# Mutating an antibody Fv against a DUF3024 protein

The target was a DUF3024 domain-containing protein from Paenibacillaceae.

Target sequence: MSYFVLDQFTKKEVRSLPLDAFTKRRIEKIMEAYIESKVPENIRIQIRMNYKIRGNNVTLIEERPAFRSDHWVQHDIAQFRLEDTKWKVYWRDSKNKWHFVDDIIPSDDFEKQLEIVDNDNRGLFWG

Starting Fv, numbered sequentially along each chain: VH: QITLKESGPTLVKPTQTLTLTCTFSGFSLNDYGVQASWIRQPPGKALEWLASINYFDKKYYNPSLKSRLTVTKDTSKNQVVLTMTNMDPVDTATYYCARMDKGILDYWGQGTLVTVSS VL: DIQMTQSPSSLSTSVGDRVTITCRASQDIFKYLAWYQQKPGKAPKLLIYDASKLQSGVASRFSGSGSGTDFTFTISSLQPEDVATYFCQQSRNFPRTFGQGTKLEIK

Here is the predicted structure of the unmutated complex.
């Protein structure tokens, strides 16, 4: 069942509707280019970047080797949520709770929001 | 105990390039989530942020000085290096390195006075 | 660039007095403002971050308040060791920018 029948869903379910295929494909291209450019070659053995798209949420993920192990662990760095036609940026705290980042203004321009996260004016996402 | 220490020349002639090194102890530049920063203070005047470098080697520069500044880090030595070209007597100041966490300068070195004079 | 305007530029008061220093940002910085103390010949020391949060190891007589563009720093009861220059700094954007400072002296 598609999520595009709005009158029959809760407000939470309406906000979970999947991205349309064209928008999703565009976001994938943007994220793949970003990830390839983000990690300098000299540190790629210690850090990987990844992303996932679930519904209308795009999650930016960092991966690192586990301490004293060959296993890789994932940390969710930022999440871009399409809410009311605008991309809102969320940050995940040490208790795995998502928080809206109150000083990043929602925008319909995904690339702008990604650039703001990358610049990280407060050092919230990358330090 | 976290400490930061600036090292480099204390006297520089006009037009020369200043190179300062900051050595960190008590935490590692490989630690996630913090930046190394350089700040200066001319005698009796306000602080001026110069440059920062983060974990991913992203560099931030004060726009008014960007053409003259380079910041680099050597994580194997736990050091950050500032280079400032074309020094002038107005650049006479105490130069500090500091740790920056979410934009907050929570640990500072003692500073080094750099005098620019012929 | 976000300009930080600090007032007063200097202040002379008595031990035990309440001290108030203000800082104004040229644009909205939300709560992302820090206060530093600098004694002569020393590096600045962080006192307050995020407008109102006290840094670990800092005496409770120091406090901060405000959001948006207008911020206040308070010493509830001035002590002799508080003679210093105090600076605000916005932590919202690059470049990081500082107030011009308030020189605090005892009468």
């Amino acid at each position: 069942m598609s999520y595009f029948v709005l009158d029959q869903f809760t407000k939470k379910e309406v906000r979970s509707l999947p991205l349309d295929a064209f928008t999703k494909r565009r976001i994938e291209k943007i994220m793949e280019a970003y990830i390839e450019s983000k990690v300098p070659e000299n540190i790629r053995i210690q850090i990987r970047m990844n992303y996932k798209i679930r519904g209308n949420n795009v999650t930016l993920i960092e991966e690192r080797p586990a301490f004293r192990s060959d296993h890789w662990v994932q940390h969710d760095i930022a999440q871009f949520r399409l809410e009311d036609t605008k991309w809102k940026v969320y940050w995940r705290d040490s208790k795995n709770k998502w928080h809206f980042v109150d000083d990043i203004i929602p925008s319909d321009d995904f690339e702008k929001q990604l650039e703001i996260v990358d610049n990280d004016n407060r050092g919230l996402f990358w330090g | 105990q976290i400490t930061l220490k600036e090292s480099g020349p204390t006297l520089v002639k006009p037009t020369q390039t200043l190179t300062l090194t900051c050595t960190f102890s008590g935490f590692s530049l490989n630690d996630y989530g913090v930046q190394a920063s350089w700040i200066r203070q001319p005698p009796g005047k306000a602080l001026e942020w110069l440059a920062s470098i983060n974990y991913f080697d992203k560099k931030y520069y004060n726009p008014s000085l960007k053409s003259r500044l380079t910041v680099t880090k050597d994580t194997s030595k736990n050091q950050v290096v500032l280079t400032m070209t074309n020094m002038d007597p107005v650049d006479t100041a105490t130069y500090y390195c500091a740790r920056m966490d979410k934009g907050i300068l929570d640990y500072w070195g003692q500073g080094t006075l750099v005098t620019v004079s012929s | 660039d976000i300009q930080m305007t600090q007032s007063p530029s200097s202040l002379s008061t008595s031990v035990g007095d309440r001290v108030t220093i203000t800082c104004r940002a040229s644009q909205d910085i939300f709560k992302y403002l820090a206060w530093y103390q600098q004694k002569p010949g020393k590096a600045p020391k962080l006192l307050i971050y995020d407008a109102s949060k006290l840094q670990s190891g800092v005496a409770s007589r120091f406090s901060g308040s405000g959001s948006g563009t207008d911020f206040t720093f308070t010493i509830s009861s001035l002590q002799p060791e508080d003679v210093a220059t105090y600076f605000c700094q916005q932590s919202r954007n690059f470049p990081r920018t500082f107030g011009q400072g308030t020189k605090l002296e005892i009468k």

All structures and outcomes were computed rather than measured, with each effect judged by comparing predicted interfaces.

## VH V34A + VL Y32N

The mutant combining VH V34A and VL Y32N ranked far lower than the starting design, which remained the template. VL Tyr32, in CDR-L1, had hydrogen-bonded to target Asp102 and Arg122 and packed against Asp103 and Arg122, whereas VH Val34 had only grazed target Gly127. The mutant could not be placed reliably on the target. Loss of the well-connected tyrosine seemed the likelier cause, although the mutations were not tested separately.

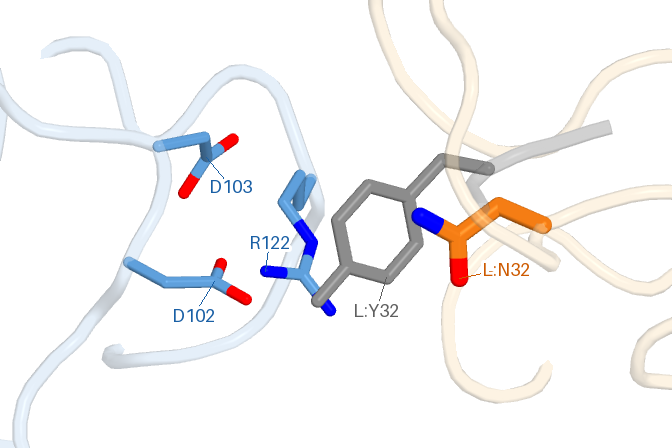
VL Y32N is shown with the old side chain in gray, the new one in orange, and target Asp102, Asp103 and Arg122 in blue. Throughout, dashed lines are the polar contacts of just the one model drawn; only those that persist from model to model count as bonds in the text.

## VL S91N

VL S91N, in CDR-L3, left the ranking about the same and was not kept. Serine and asparagine both made only marginal contact with target Asn121 and Arg122. Elsewhere, VH Phe56 lost its packing against target Met49 at no evident cost.

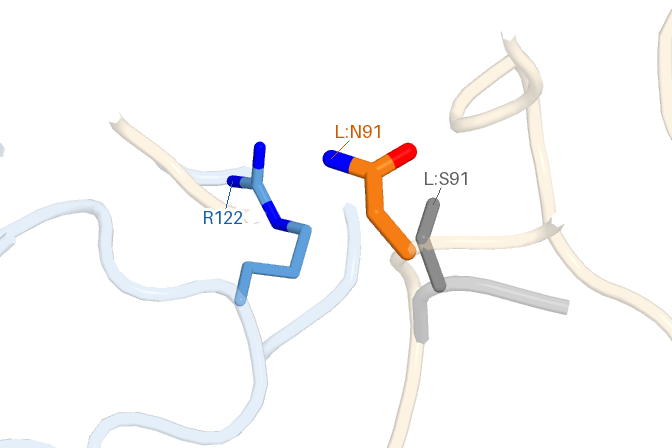
VL S91N is shown beside target Arg122.

## VH Y32R

The CDR-H1 mutation VH Y32R was predicted to improve binding. Tyrosine had packed against target Glu62 and Ile77 and hydrogen-bonded to the backbone of Phe125. Arginine instead lay against target Glu62 and His75, forming a salt bridge with the former and a hydrogen bond with the latter. Pairing a positive charge with the glutamate probably explained the gain, and this mutant became the template.

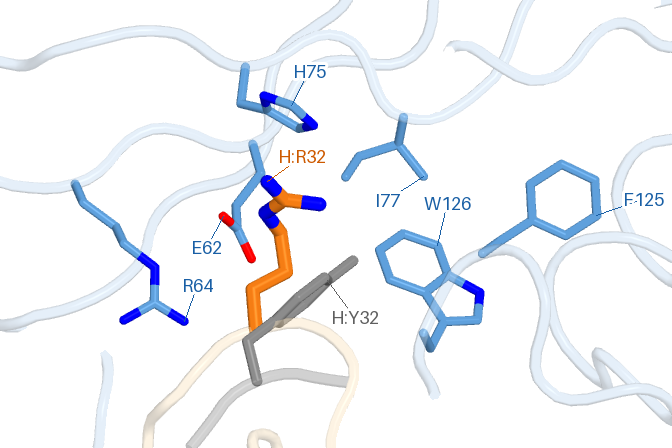
VH Y32R is shown with target Glu62, His75, Ile77 and Phe125.

## VH N54I + VH K58N

Together, VH N54I and K58N in CDR-H2 ranked worse and were discarded. Lys58 had formed a salt bridge with target Asp118, which the shorter, neutral asparagine scarcely reached. Position 54 traded a glancing contact with target Trp126 for one with Asp120. Nearby, hydrogen bonds from VH Asn30 to target Gln46 and from VH Arg32 to target His75 disappeared, as did packing between VH Tyr55 and target Ile47. The decline could not be assigned to either mutation alone.

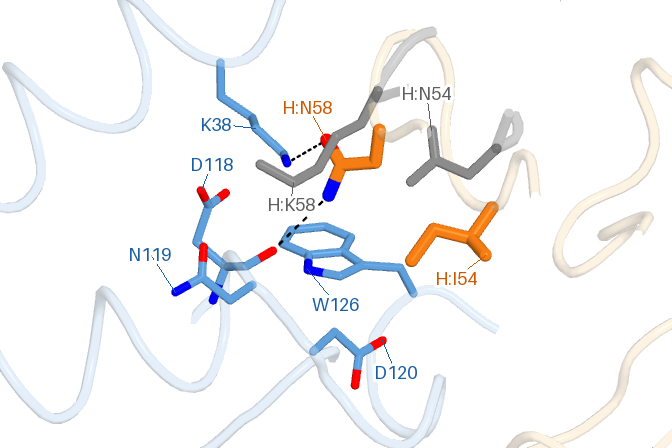
VH N54I + K58N is shown with target Lys38, Asp118, Asp120 and Trp126.

## VH R32Y + VH Y55R

The reversion VH R32Y, paired with VH Y55R, ranked higher and gave the new template. In CDR-H2, Arg55 preserved the tyrosine's packing against target Ile47, Glu62 and Trp126, but replaced its hydrogen bond to Glu62 with a salt bridge. It also hydrogen-bonded to the backbone of target Phe125 and Trp126, apparently outweighing the nearby positive charge of target Arg64.

The restored VH Tyr32 packed against target Glu62, Arg64, His75 and Ile77 and hydrogen-bonded to Arg64. VH Asn54 gained a hydrogen bond to the target Trp126 backbone, while VH Lys58 lost its salt bridge, suggesting that this bridge was dispensable. Because the mutant differed from the starting design only by Y55R, its advantage over the start belonged to that mutation.

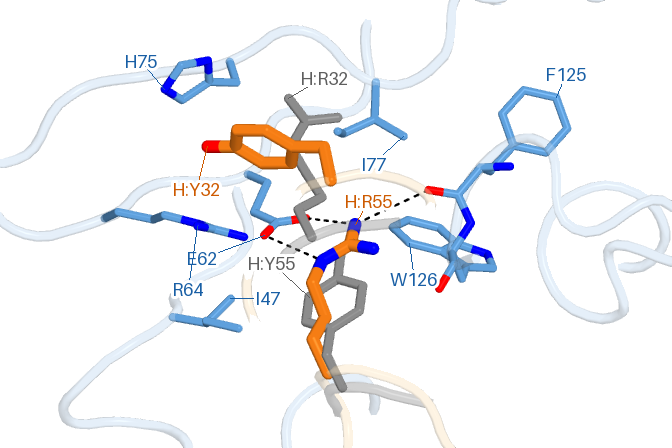
VH R32Y + Y55R is shown with target Ile47, Glu62, Arg64, His75, Phe125 and Trp126.

## VL S91N

On the new template, VL S91N again made no appreciable difference to the ranking and was left out. Asparagine remained at the fringe of target Asn121 and Arg122. VL Arg96 gained packing against target Arg122, while VH Asn54 and Arg55 lost their hydrogen bonds to the backbone of target Trp126 and Phe125, respectively.

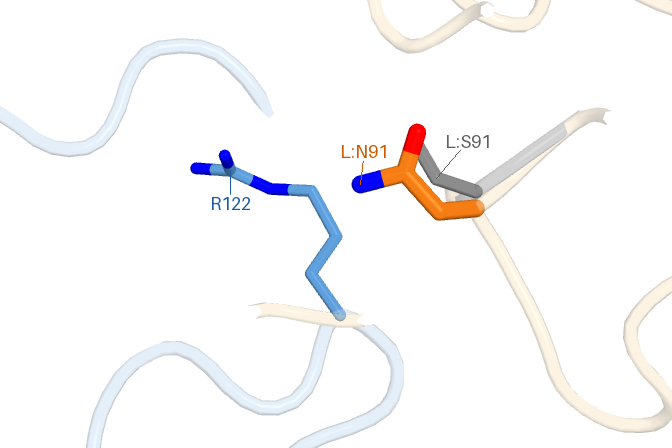
VL S91N is shown next to target Arg122.

## VH Q35R

The CDR-H1 mutant VH Q35R ranked level with the template, so glutamine stayed. Both side chains packed against Gly127, the target's last residue, and hydrogen-bonded to its backbone. The added length and charge brought no new interaction.

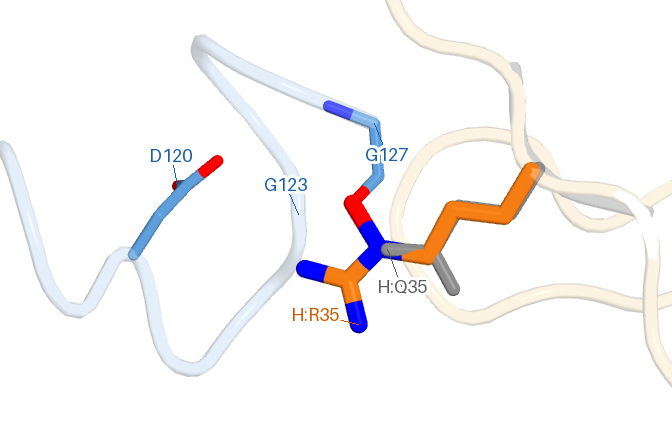
VH Q35R is shown with target Asp120, Gly123 and Gly127.

## VH Y60R + VH K102R

Combining VH Y60R with VH K102R was predicted to improve binding, and both mutations entered the template. In CDR-H2, Tyr60 had lacked a stable contact in the preceding template, whereas Arg60 hydrogen-bonded to the backbone of target Asn119. In CDR-H3, Arg102 kept the lysine's packing against target Trp91 and Leu124 and extended it to Gly123. VL Arg96 also gained packing against target Arg122. Arginine's broad, hydrogen-bonding guanidinium group may have suited either site, but the contributions were not separated.

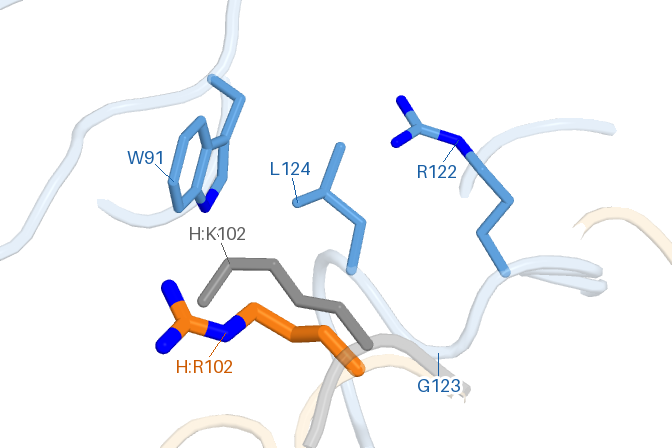
VH K102R is shown with target Trp91, Arg122, Gly123 and Leu124.

## VH R55Y

The reversion VH R55Y ranked far worse and was rejected. Tyrosine packed against target Glu62, Arg64 and Trp126 and hydrogen-bonded to Glu62, but the salt bridge, the Ile47 contact and the bonds to the Phe125 and Trp126 backbone were gone. VH Tyr32 also lost its hold on target Arg64, and VH Phe56 its contact with target Val39. This single mutation supported the inference that position 55 needed arginine's combination of charge and hydrogen-bond donors.

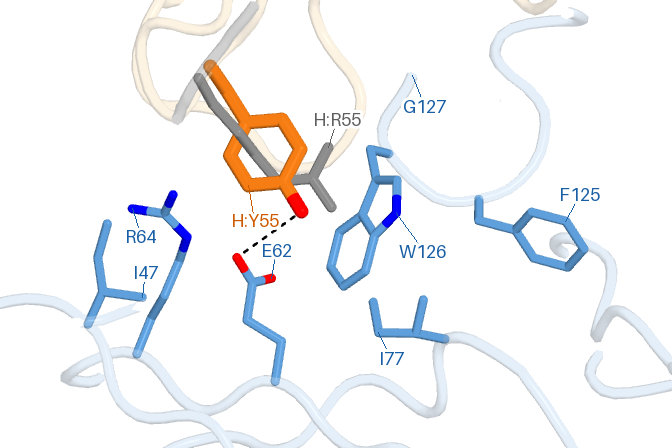
VH R55Y is shown with target Ile47, Glu62, Arg64, Phe125 and Trp126.

## VH R60W + VH R102W

Introducing tryptophans through VH R60W and R102W was predicted to impair binding, so both arginines stayed. Trp60 only brushed target Asn119 and Gly127, without the hydrogen bond to the backbone. Trp102 retained packing against target Leu124 but not Trp91 or Gly123. Contacts between VH Tyr32 and target Ile77 and between VL Arg96 and target Arg122 also lapsed, although VH Phe56 and Lys58 gained others. The rigid rings may have fitted less well than flexible arginine at one or both sites.

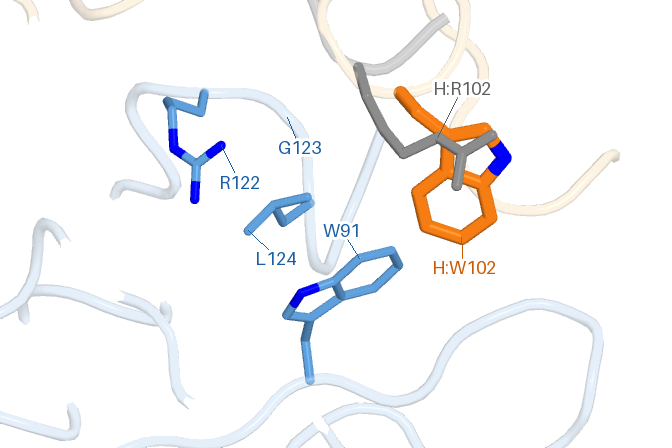
VH R102W is shown with target Trp91, Gly123 and Leu124.

## VH R102Q + VL N93M

With VH R102Q and VL N93M, the ranking hardly moved, and neither was adopted. Gln102 packed only against target Leu124, while VL Met93, like the asparagine before it, skimmed target Asn121. VH Arg55 gained packing against target Glu62. Contact with target Trp91 and Gly123 thus appeared dispensable, hinting that the tryptophan mutant had suffered from its bulk or from losing VH Arg60.

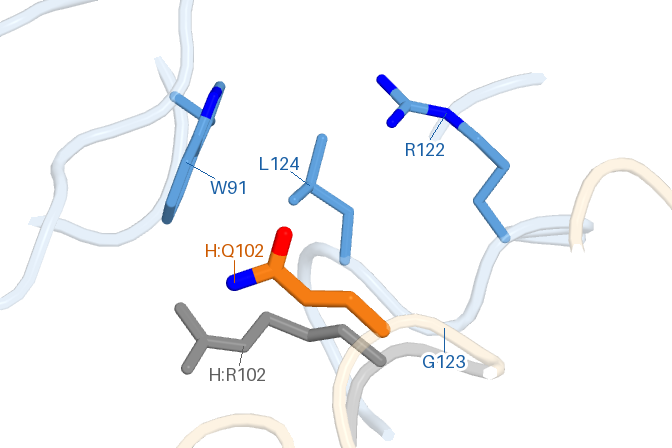
VH R102Q is shown with target Trp91, Gly123 and Leu124.

## VH Y32I + VL Y32D

The mutant carrying VH Y32I and VL Y32D ranked far lower, and both tyrosines were retained. VH Ile32 still packed against target Glu62, Arg64 and His75, but lost Ile77 and the hydrogen bond to Arg64. VL Asp32 formed a salt bridge with target Arg122 in place of the tyrosine's network with Asp102, Asp103 and Arg122. VH Asn54 and Arg55 also lost contacts with the target's Phe125–Trp126 segment.

A carboxylate probably suited the neighboring target aspartates poorly. Both mutants lacking VL Tyr32 had fallen steeply, although each carried a second mutation that could have contributed.

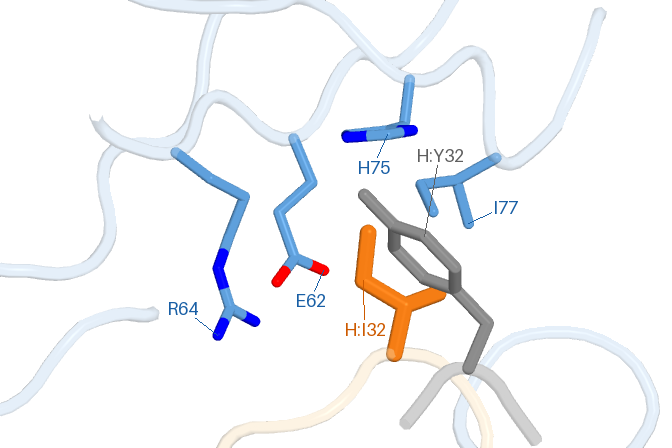
VH Y32I is shown with target Glu62, Arg64, His75 and Ile77.

## VL N93G

VL N93G was predicted to leave binding essentially unchanged and was not carried forward. Asparagine and glycine alike made little contact with target Asn121. Together with the methionine mutant, this suggested that the side chain at this CDR-L3 position mattered little.

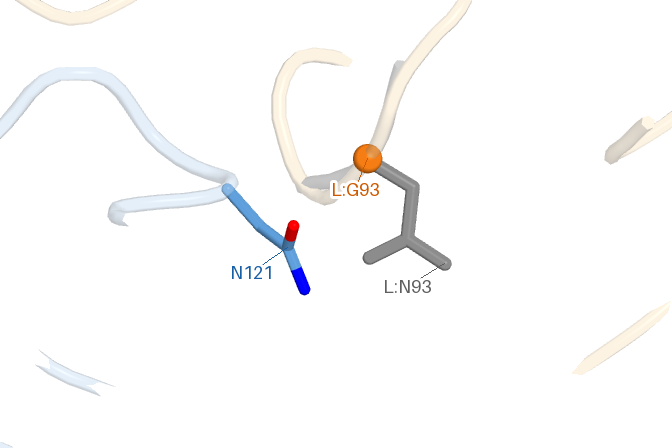
VL N93G is shown beside target Asn121.

## VL F94Q

The neighboring mutation VL F94Q ranked on a par with the template, which was retained. Phenylalanine had packed against target Asn121, whereas glutamine hydrogen-bonded to that residue's backbone. One kind of contact apparently compensated for the other.

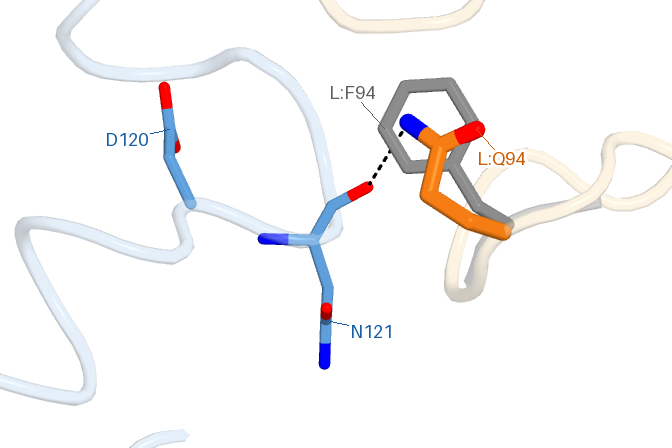
VL F94Q is shown with target Asp120 and Asn121.

## VH R55Y + VH R60N

Pairing VH R55Y with VH R60N was predicted to impair binding severely, and the template stood. Tyr55 packed only against target Arg64, with no salt bridge or bonds to the backbone, and Asn60 made no lasting contact. VH Asn30 and Tyr32 also lost their hydrogen bonds to target Gln46 and Arg64, respectively. Since R55Y alone had caused a large drop, the result said little about R60N.

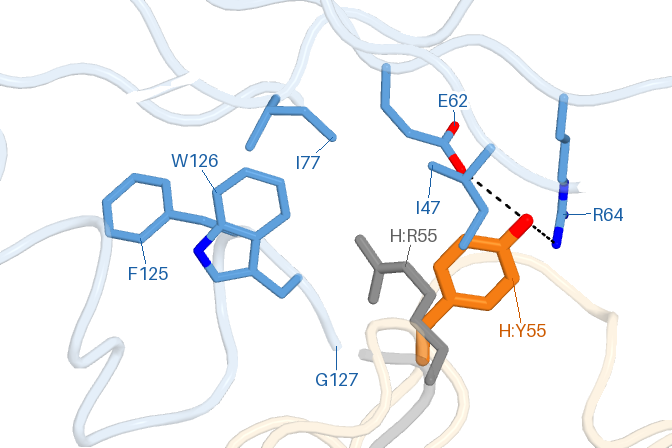
VH R55Y is shown among target Ile47, Glu62, Arg64, Phe125 and Trp126.

## VL R92Y

The CDR-L3 mutant VL R92Y ranked about equal to the template and was not kept. Tyrosine preserved the packing against target Asp103 and Arg122 but gave up the salt bridge to Asp103. Meanwhile, VH Arg102 gained a hydrogen bond to the target Leu124 backbone, and VL Asn93 packed against target Asn121. Either the salt bridge contributed little or these additions offset its loss.

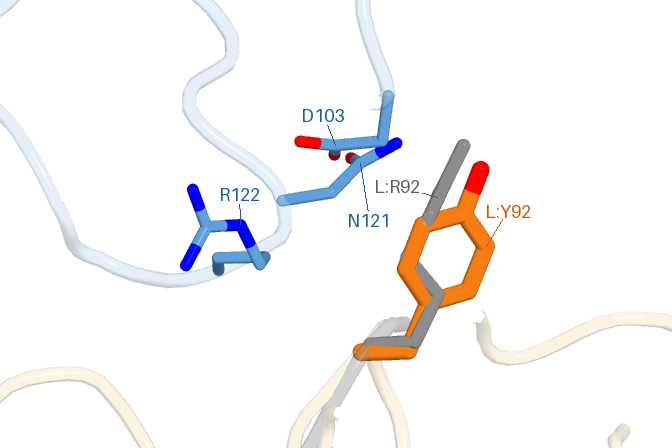
VL R92Y is shown with target Asp103, Asn121 and Arg122.

## The final design: VH Y55R + VH Y60R + VH K102R

The best design carried VH Y55R + Y60R + K102R with an unchanged VL. It ranked far higher than the starting Fv, and its interface was predicted with confidence.

Final sequence: VH: QITLKESGPTLVKPTQTLTLTCTFSGFSLNDYGVQASWIRQPPGKALEWLASINRFDKKRYNPSLKSRLTVTKDTSKNQVVLTMTNMDPVDTATYYCARMDRGILDYWGQGTLVTVSS VL: DIQMTQSPSSLSTSVGDRVTITCRASQDIFKYLAWYQQKPGKAPKLLIYDASKLQSGVASRFSGSGSGTDFTFTISSLQPEDVATYFCQQSRNFPRTFGQGTKLEIK

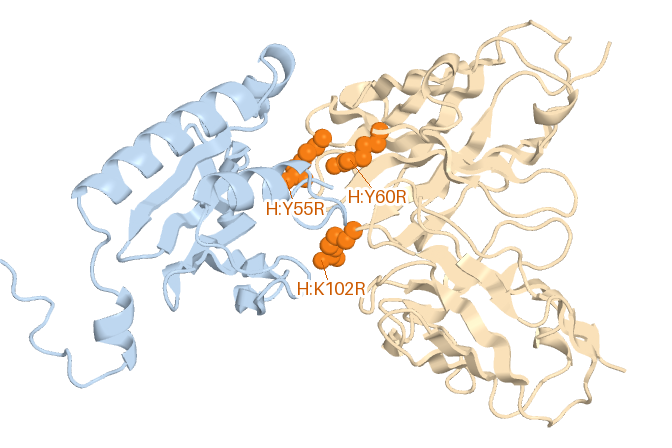
The final complex is shown with the target in pale blue, the binder in pale orange, and the side chains of VH Y55R + Y60R + K102R as orange spheres.

## What the target wanted from a binder

The predictions most clearly favored arginine at VH 55, where it paired with target Glu62 while hydrogen-bonding to the Phe125–Trp126 backbone. Alongside it, VH Tyr32 covered the target's strand residues Glu62, Arg64, His75 and Ile77. VH Phe56, which was never varied, lay against a largely hydrophobic patch including target Val39, Ile47, Met49 and Trp126.

Tyrosine appeared to be preferred at VL 32, offering both a ring and a hydroxyl group to the charged cluster of target Asp102, Asp103 and Arg122. Arginines at VH 60 and 102 were favored as a pair, along the stretch from target Asn119 to Leu124, although glutamine seemed acceptable at 102. VH Gln35, VH Gly103 and VL Arg96 added hydrogen bonds to the backbone of the target's C-terminal loop.

The substitutions tried at VH 35 and VL 91 to 94 were tolerated without benefit. The predictions argued against tyrosine at VH 55 and, on the evidence of double mutants, against small polar or acidic residues at VL 32, tryptophans at VH 60 and 102 together, and VH N54I + K58N.